Designing a small binder for a Bullifex porci transposase

A phenylalanine, with its flat and oily ring, sits in a strand near the beginning of our target, a transposase family protein from Bullifex porci. The sequence used here may be just one domain of that protein.

Target: MFRKLLNVNTAIFTNMRIETNEKGVSCIYVEAKINKKQANRCPICGRKCPGYEKGSNKVRRWRALDIGELILFIETSQARIYCNDYGVQYPSVPWAYEGSRFTKEFDMTVAWLACQLSKKAVAEFLRIDWETVGRCIARARMILSLT

The binder is a helical miniprotein of 74 residues.

Starting design: SIDDFIEELIEFIEENGMDVEDFEELFEELKETDNPLEQFKIFASHISDDPRFTPEQKAQLIQKFFNFLIEHYN

Modelled complex:
Amino acid sequence: MFRKLLNVNTAIFTNMRIETNEKGVSCIYVEAKINKKQANRCPICGRKCPGYEKGSNKVRRWRALDIGELILFIETSQARIYCNDYGVQYPSVPWAYEGSRFTKEFDMTVAWLACQLSKKAVAEFLRIDWETVGRCIARARMILSLT
Amino acid sequence: SIDDFIEELIEFIEENGMDVEDFEELFEELKETDNPLEQFKIFASHISDDPRFTPEQKAQLIQKFFNFLIEHYN
Repeated sequence: MFRKLLNVNTAIFTNMRIETNEKGVSCIYVEAKINKKQANRCPICGRKCPGYEKGSNKVRRWRALDIGELILFIETSQARIYCNDYGVQYPSVPWAYEGSRFTKEFDMTVAWLACQLSKKAVAEFLRIDWETVGRCIARARMILSLT
Repeated sequence: SIDDFIEELIEFIEENGMDVEDFEELFEELKETDNPLEQFKIFASHISDDPRFTPEQKAQLIQKFFNFLIEHYN
């Protein structure tokens, strides 16, 4: 117990499963738990917020970068919170930008590749829809403009 | 420890008639990082890309490594 007090991890991985999707591609789903100090924070302002609804936990899923040919998802159970400034929200997670269905690394990889390739080429390479590529690029540009 | 897992992996490799030398770069990469998530990505990628394993063996090995990481780092 005392040795874990020196651990600065914001999330831990608790379980994994491998499933084959309808296209025959193997998908890894990794379950994560967020540290209690980082849990229940508004994704916009970062403040800790009270729960909005009792018993309304939902498993949320983010696409991460592929592991070779394997598709990787991160999952966690979340309930909605109420932020005084921004209303009803799902809490932030350490691996994703606000509003994204992708990890931070995935969003930035899309933006980098889009500097080199067409949207269709990026979509084929990452195995996502080309409209999704557009949304990832827009999100990455917004984030980079704030830094 | 990562060394204990590598010993078990070596036994599996030898049981299947494979050359342990083919995996030495994997062993080096796993030892060079102390980040469990990076170790998992390294291992899963190498196993997934190796055509000598059956799909069932790949799933088994990846699951075994994940369970090892959970035991020792979480």

Every structure here is a model, and every gain or loss in binding is a prediction that no experiment has checked. Each design is made by mutating the best design so far and is then compared with it. The starting design has no reliably modelled position on the target. All mutations are in the binder.

Problem. What happens when alanine 59, in the fourth helix, is changed to glutamate?

Solution. The mutation is predicted to be harmless, though no help. It swaps a methyl group for a longer, acidic side chain, but neither version docks convincingly, so there are no trustworthy contacts to compare. The starting design stays.

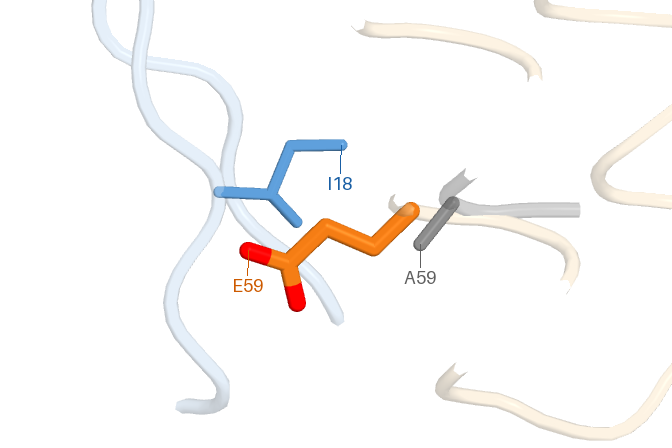
Alanine 59 to glutamate beside target Ile18, with the old side chain in gray, the new one in orange and the target in blue. Dashes in these pictures mark polar contacts in a single prediction; a bond that most other predictions lack is treated as absent in the text.

Problem. How does the binder fare with lysine 41 to arginine and serine 48 to alanine, both in the third helix?

Solution. Predicted binding is about the same. One mutation keeps a positive charge and the other removes a hydroxyl group. The binder's placement remains uncertain, and neither is kept.

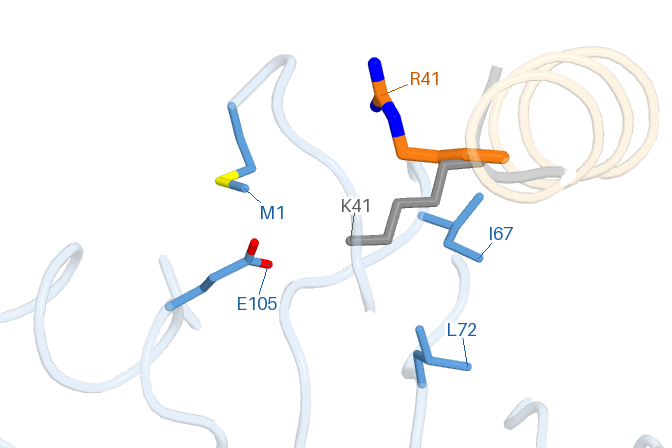
Lysine 41 to arginine, shown with target Met1, Ile67, Leu72 and Glu105.

Problem. What about serine 45 to threonine in the third helix, with glutamine 63 to lysine in the fourth?

Solution. This design is expected to be a weaker binder and is dropped. It adds a branched side chain and a positive charge, but without a dependable model of the complex we cannot say which matters.

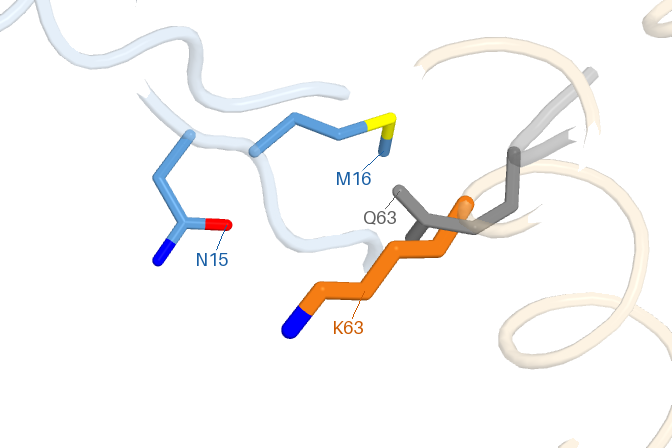
Glutamine 63 to lysine near target Asn15 and Met16.

Problem. Suppose phenylalanine 40 in the third helix becomes leucine, and isoleucine 70 in the fourth becomes alanine. What follows?

Solution. The pair is computed to be unfavorable and is set aside. Both mutations shrink hydrophobic side chains, which might leave less surface to bury. That is only a guess while the docking is unresolved.

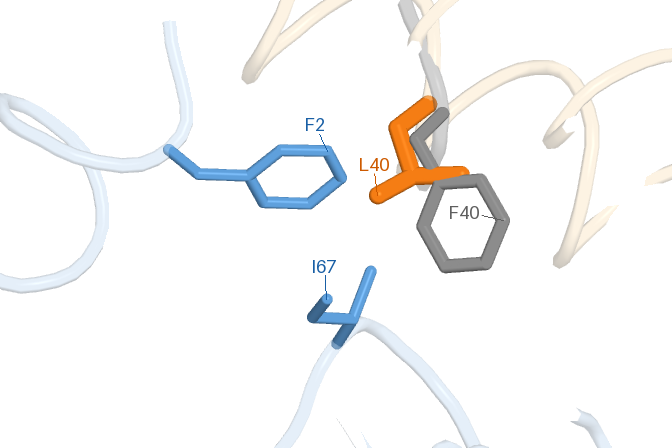
Phenylalanine 40 to leucine with target Phe2 and Ile67, the old binder overlaid on the new pose.

Problem. What is the effect of phenylalanine 40 to arginine and alanine 44 to glycine, a turn apart on the third helix?

Solution. Together they are predicted to weaken binding, so the starting design remains the best so far. Arginine puts a charge where an oily ring was, and glycine tends to loosen helices. Either could be costly, but no reliable contacts are available to decide.

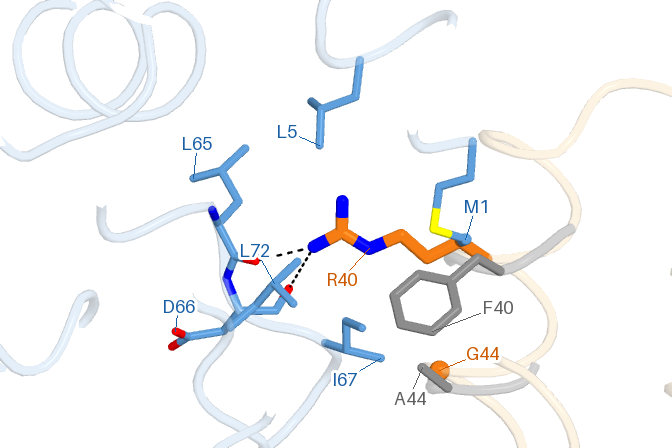
Phenylalanine 40 to arginine and alanine 44 to glycine among target Leu5, Leu65, Asp66, Ile67 and Leu72, the old binder overlaid on the new pose.

Problem. How about lysine 41 to phenylalanine in the third helix and isoleucine 62 to tryptophan in the fourth?

Solution. These mutations are predicted to be harmful and are discarded. Large aromatic rings can bury plenty of surface if they find a place to fit, but this binder still has no well-defined position on the target.

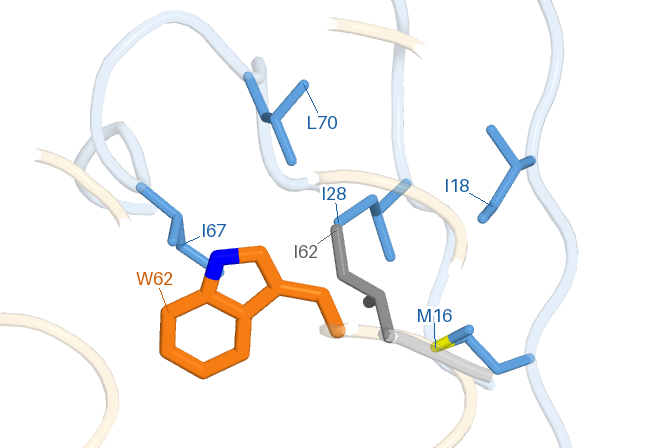
Isoleucine 62 to tryptophan with target Met16, Ile18, Ile28, Ile67 and Leu70.

Problem. What comes of serine 48 to glutamate in the third helix, plus phenylalanine 66 to glycine in the fourth?

Solution. The prediction hardly moves, and the pair is not kept. Losing an entire ring without a penalty may suggest that Phe66 is dispensable, but a comparison of two poorly placed binders is thin evidence.

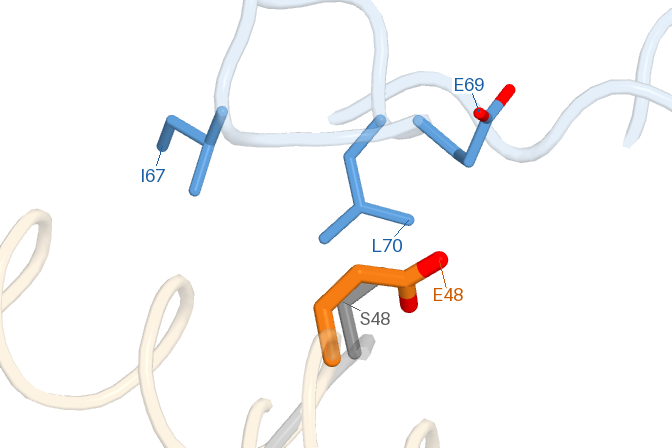
Serine 48 to glutamate beside target Ile67, Glu69 and Leu70.

Problem. What if proline 36 in the third helix becomes phenylalanine, and proline 55 in the fourth becomes lysine?

Solution. This design is expected to be a much stronger binder, and it becomes the best so far. For the first time the binder docks convincingly. Its new Phe36 rests against target Phe13, while Lys55 grazes target Thr20, Gly24 and Ser26. Pairing two aromatic rings is a plausible source of the gain, and replacing prolines may also change how the helices begin. Because the mutations arrive together, neither can take the credit alone.

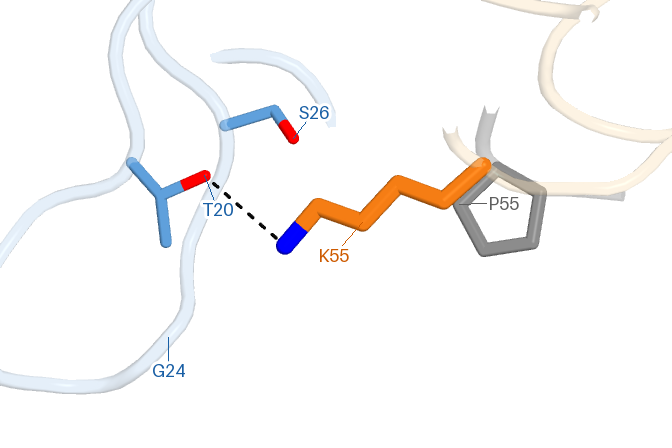
Proline 55 to lysine near target Thr20, Gly24 and Ser26.

Problem. Starting from that design, what does phenylalanine 40 to valine do?

Solution. Predicted binding is roughly unchanged, and Phe40 stays. Its ring lies against target Met16, Ile28 and Ile67, whereas the smaller valine only brushes Ile18 and Ile28. The binder also settles into a different pose, so this is no clean test of the ring's worth. The thinner contacts do not explain the level result.

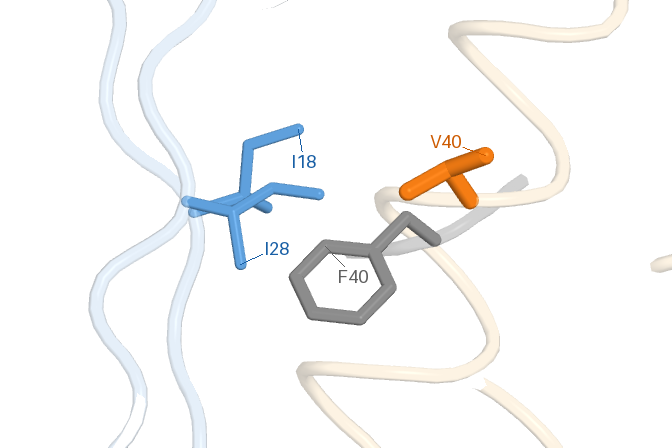
Phenylalanine 40 to valine with target Ile18 and Ile28, the old binder overlaid on the new pose.

Problem. What happens with lysine 41 to glycine and phenylalanine 66 to valine?

Solution. The pair is predicted to destabilize the complex severely and is rejected. Beforehand, Lys41 leans on target Ile67 and forms a salt bridge with Glu105, while Phe66 nestles against target Asn15, Met16 and Val30. Afterward the binder has no reliable placement at all. Removing an ion pair and hydrophobic packing from separate helices probably costs too much, though the blame cannot be divided. Phe66 was also removed earlier with little effect, but that binder had no settled interface to lose.

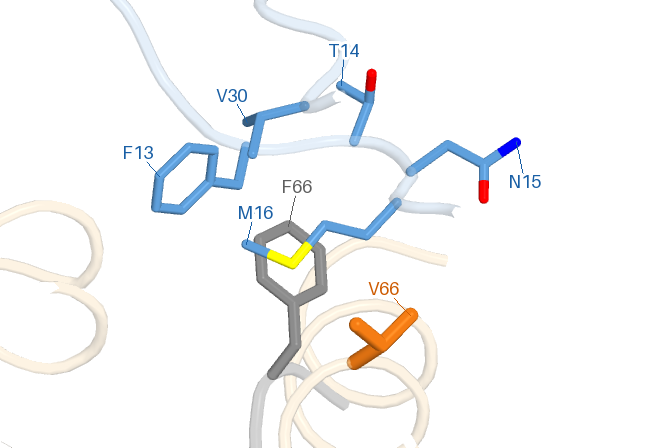
Phenylalanine 66 to valine with target Phe13, Thr14, Asn15, Met16 and Val30.

Problem. How does the design respond to asparagine 35 to glutamine, in the loop before the third helix, and lysine 55 to valine?

Solution. The combination is predicted to weaken binding and is not carried forward. Neither amide at position 35 makes a lasting contact with the target. At position 55, valine loses lysine's light touch on target Thr20, Gly24 and Ser26. A long, polar side chain may suit that polar patch better, although the loop mutation could contribute too.

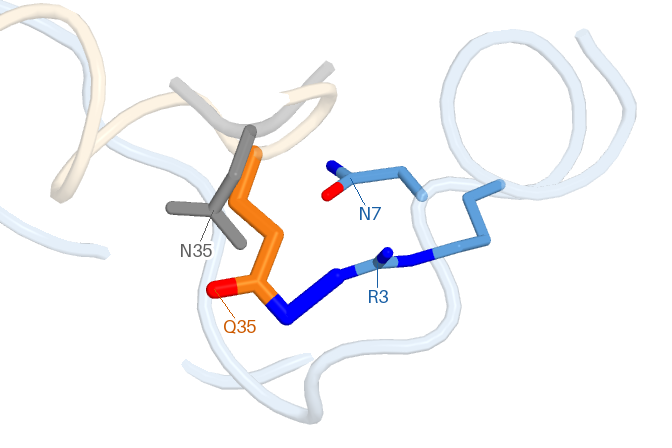
Asparagine 35 to glutamine near target Arg3 and Asn7.

Problem. What does alanine 59 to glutamate do when made in the best design so far?

Solution. Here it is predicted to stabilize the complex, and it is kept. Alanine scarcely reaches target Ile18, but glutamate packs against it. No salt bridge appears, so the likely benefit is reach: the carbon stem of a charged side chain can cover a hydrophobic neighbor. The same mutation made no difference in the starting design, presumably because it needs a well-seated binder to be useful.

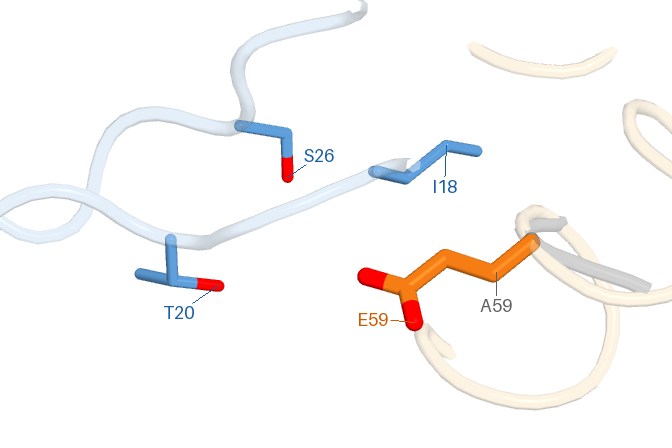
Alanine 59 to glutamate with target Ile18, Thr20 and Ser26.

Problem. One turn along the fourth helix, what about glutamine 63 to glutamate?

Solution. The mutation is computed to be neutral, and Gln63 stays. The two side chains are similar in shape, and both lie against target Met16. Elsewhere, binder Lys41 gains contact with target Leu72 and Phe66 with target Phe13. However, binder Ile62 loses target Met16, and binder Glu38 comes near the like charge of target Glu105. These shifts may simply cancel.

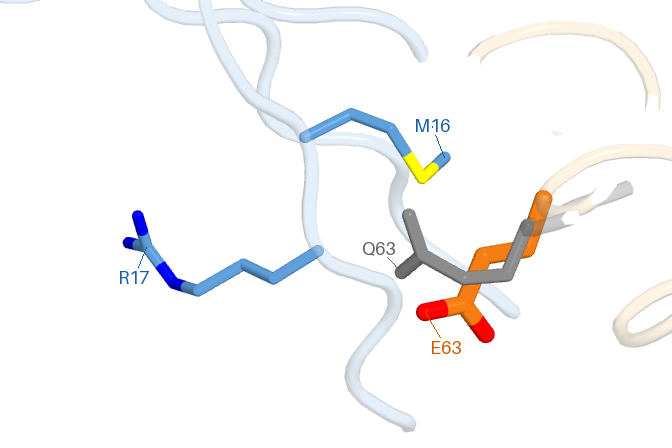
Glutamine 63 to glutamate beside target Met16 and Arg17.

Problem. What follows from asparagine 35 to isoleucine together with isoleucine 70 to valine?

Solution. The pair is predicted to strengthen binding, giving a new best design so far. Where asparagine had no steady partner, Ile35 packs against target Lys4, whose long carbon stem offers a nonpolar surface. Val70 keeps the contact that isoleucine had with target Thr14, and binder Phe66 now reaches Thr14 too. Either the new loop contact or a closer fit of the fourth helix could be responsible.

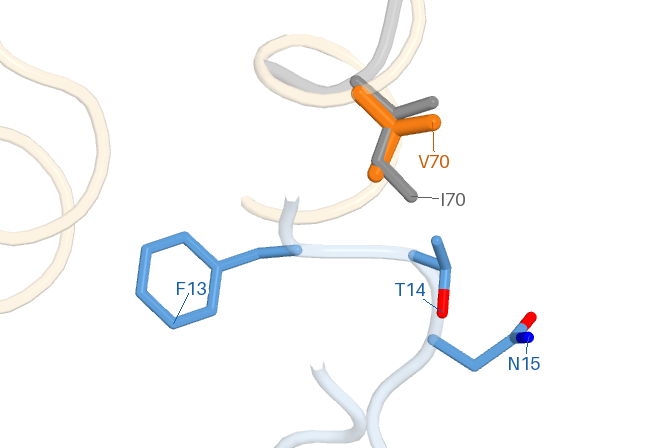
Isoleucine 70 to valine with target Phe13, Thr14 and Asn15.

Problem. What is the result of glutamate 11 to glycine, in the first helix, with lysine 41 to arginine?

Solution. Binding is predicted to stay about level, and neither mutation is adopted. Position 11 has no persistent target contact in either form. Arg41 still rests on target Ile67, but trades lysine's salt bridge with Glu105 for hydrogen bonds to the backbone of target Leu65 and Asp66.

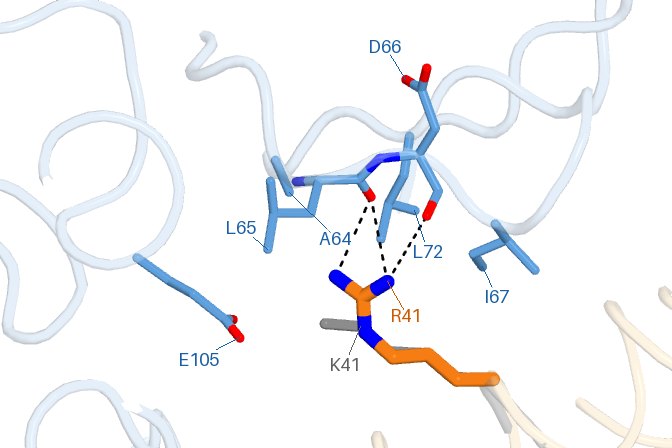
Lysine 41 to arginine with target Leu65, Asp66, Ile67 and Glu105.

Problem. And if lysine 41 to arginine is paired with methionine 18 to leucine, in a binder loop?

Solution. This pair is predicted to be harmless, with no gain to carry forward. Neither side chain at binder position 18 engages the target steadily. Arginine again gives up the salt bridge for the same backbone hydrogen bonds, and it packs on target Leu65 as well as Ile67.

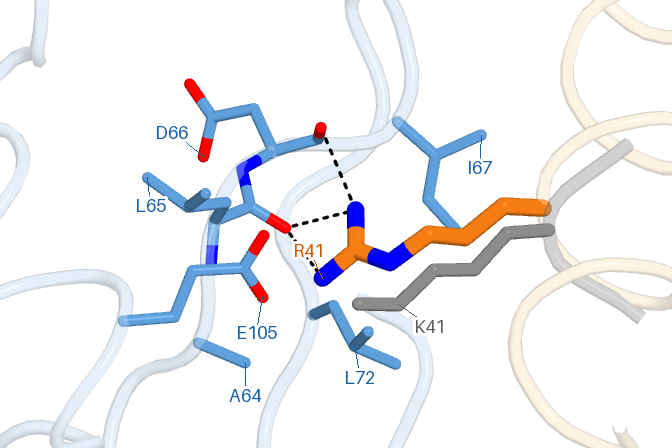
Lysine 41 to arginine among target Ala64, Leu65, Asp66, Ile67, Leu72 and Glu105.

Problem. What do alanine 44 to glycine and serine 45 to threonine do to the third helix's hold on the target?

Solution. They are computed to make little difference and are left out. Glycine keeps only a trace of alanine's packing on target Ile67, while threonine skims Gly68 in addition to the Ile67 that serine grazed. Binder Ser48 exchanges packing on target Leu70 for a hydrogen bond to the backbone of Glu69. Binder Ile62 moves from target Ile18 to Leu70, and Phe66 picks up target Phe13. The interface seems to rearrange without a net gain.

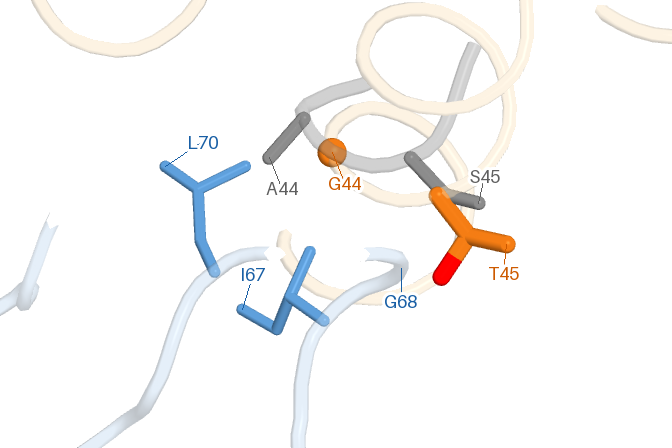
Alanine 44 to glycine and serine 45 to threonine with target Ile67, Gly68 and Leu70.

Problem. What does lysine 41 to arginine do by itself?

Solution. It leaves predicted binding about where it was, so lysine stays. Arginine once more packs on target Leu65 and Ile67 and hydrogen bonds to the backbone of Leu65 and Asp66, with no bridge to Glu105. Seen in isolation, these two ways of using a long, positive side chain appear to be worth about the same.

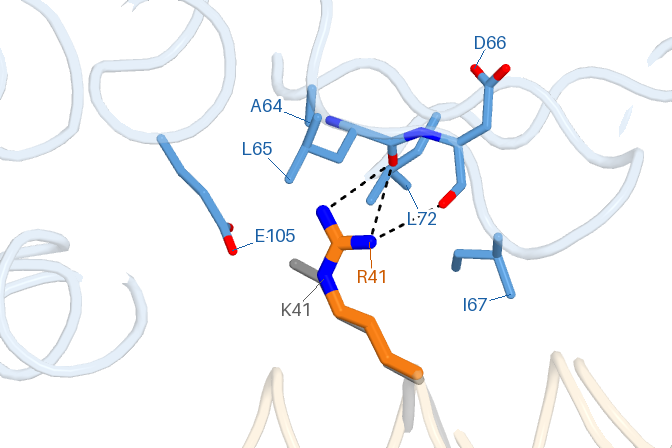
Lysine 41 to arginine alone, with target Leu65, Asp66, Ile67, Leu72 and Glu105.

The best design overall carries asparagine 35 to isoleucine, proline 36 to phenylalanine, proline 55 to lysine, alanine 59 to glutamate and isoleucine 70 to valine. It is expected to be a far stronger binder than the starting design, and its interface is modelled with confidence.

Final design: SIDDFIEELIEFIEENGMDVEDFEELFEELKETDIFLEQFKIFASHISDDPRFTKEQKEQLIQKFFNFLVEHYN

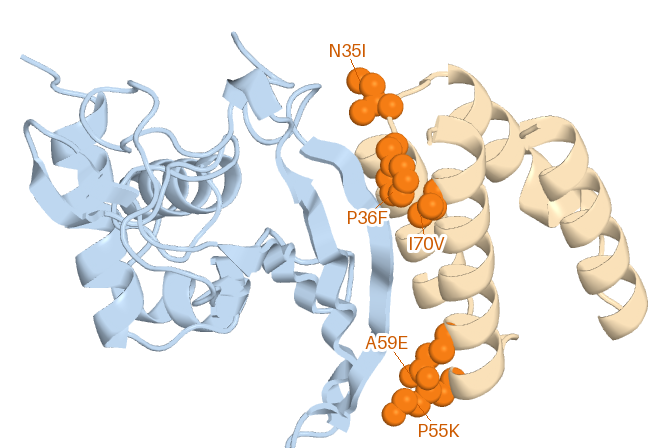
The whole final complex, with the target in pale blue, the binder in pale orange and the side chains that differ from the start as orange spheres.

The predictions favor a binder that lays two helices across the target's hydrophobic strands and a neighboring loop. On the third helix, aromatic Phe36 and aliphatic Leu37 cover target Phe13, and Phe40 meets target Met16, Ile28 and Ile67, although valine is tolerated there in another pose. Position 41 suits a long, positive side chain, either lysine reaching target Glu105 or arginine reaching the backbone of Leu65 and Asp66. Small residues at 44 and 48 fit against target Ile67 and Leu70, and hydrophobic Ile35 rests on target Lys4.

On the fourth helix, the predictions favor a ring at 66 against target Thr14, Asn15, Met16 and Val30, with Ile62 and Gln63 covering more of Met16 and Val70 beside Thr14. Long, polar side chains suit the rim: Glu59 lies on target Ile18, and Lys55 hydrogen bonds to target Thr20 in the final model. The binder's terminal Asn74 adds a hydrogen bond to the backbone of target Phe13.

The combinations to avoid, going by these predictions, are the original prolines at 36 and 55, glutamine at 35 with valine at 55, and above all glycine at 41 with valine at 66.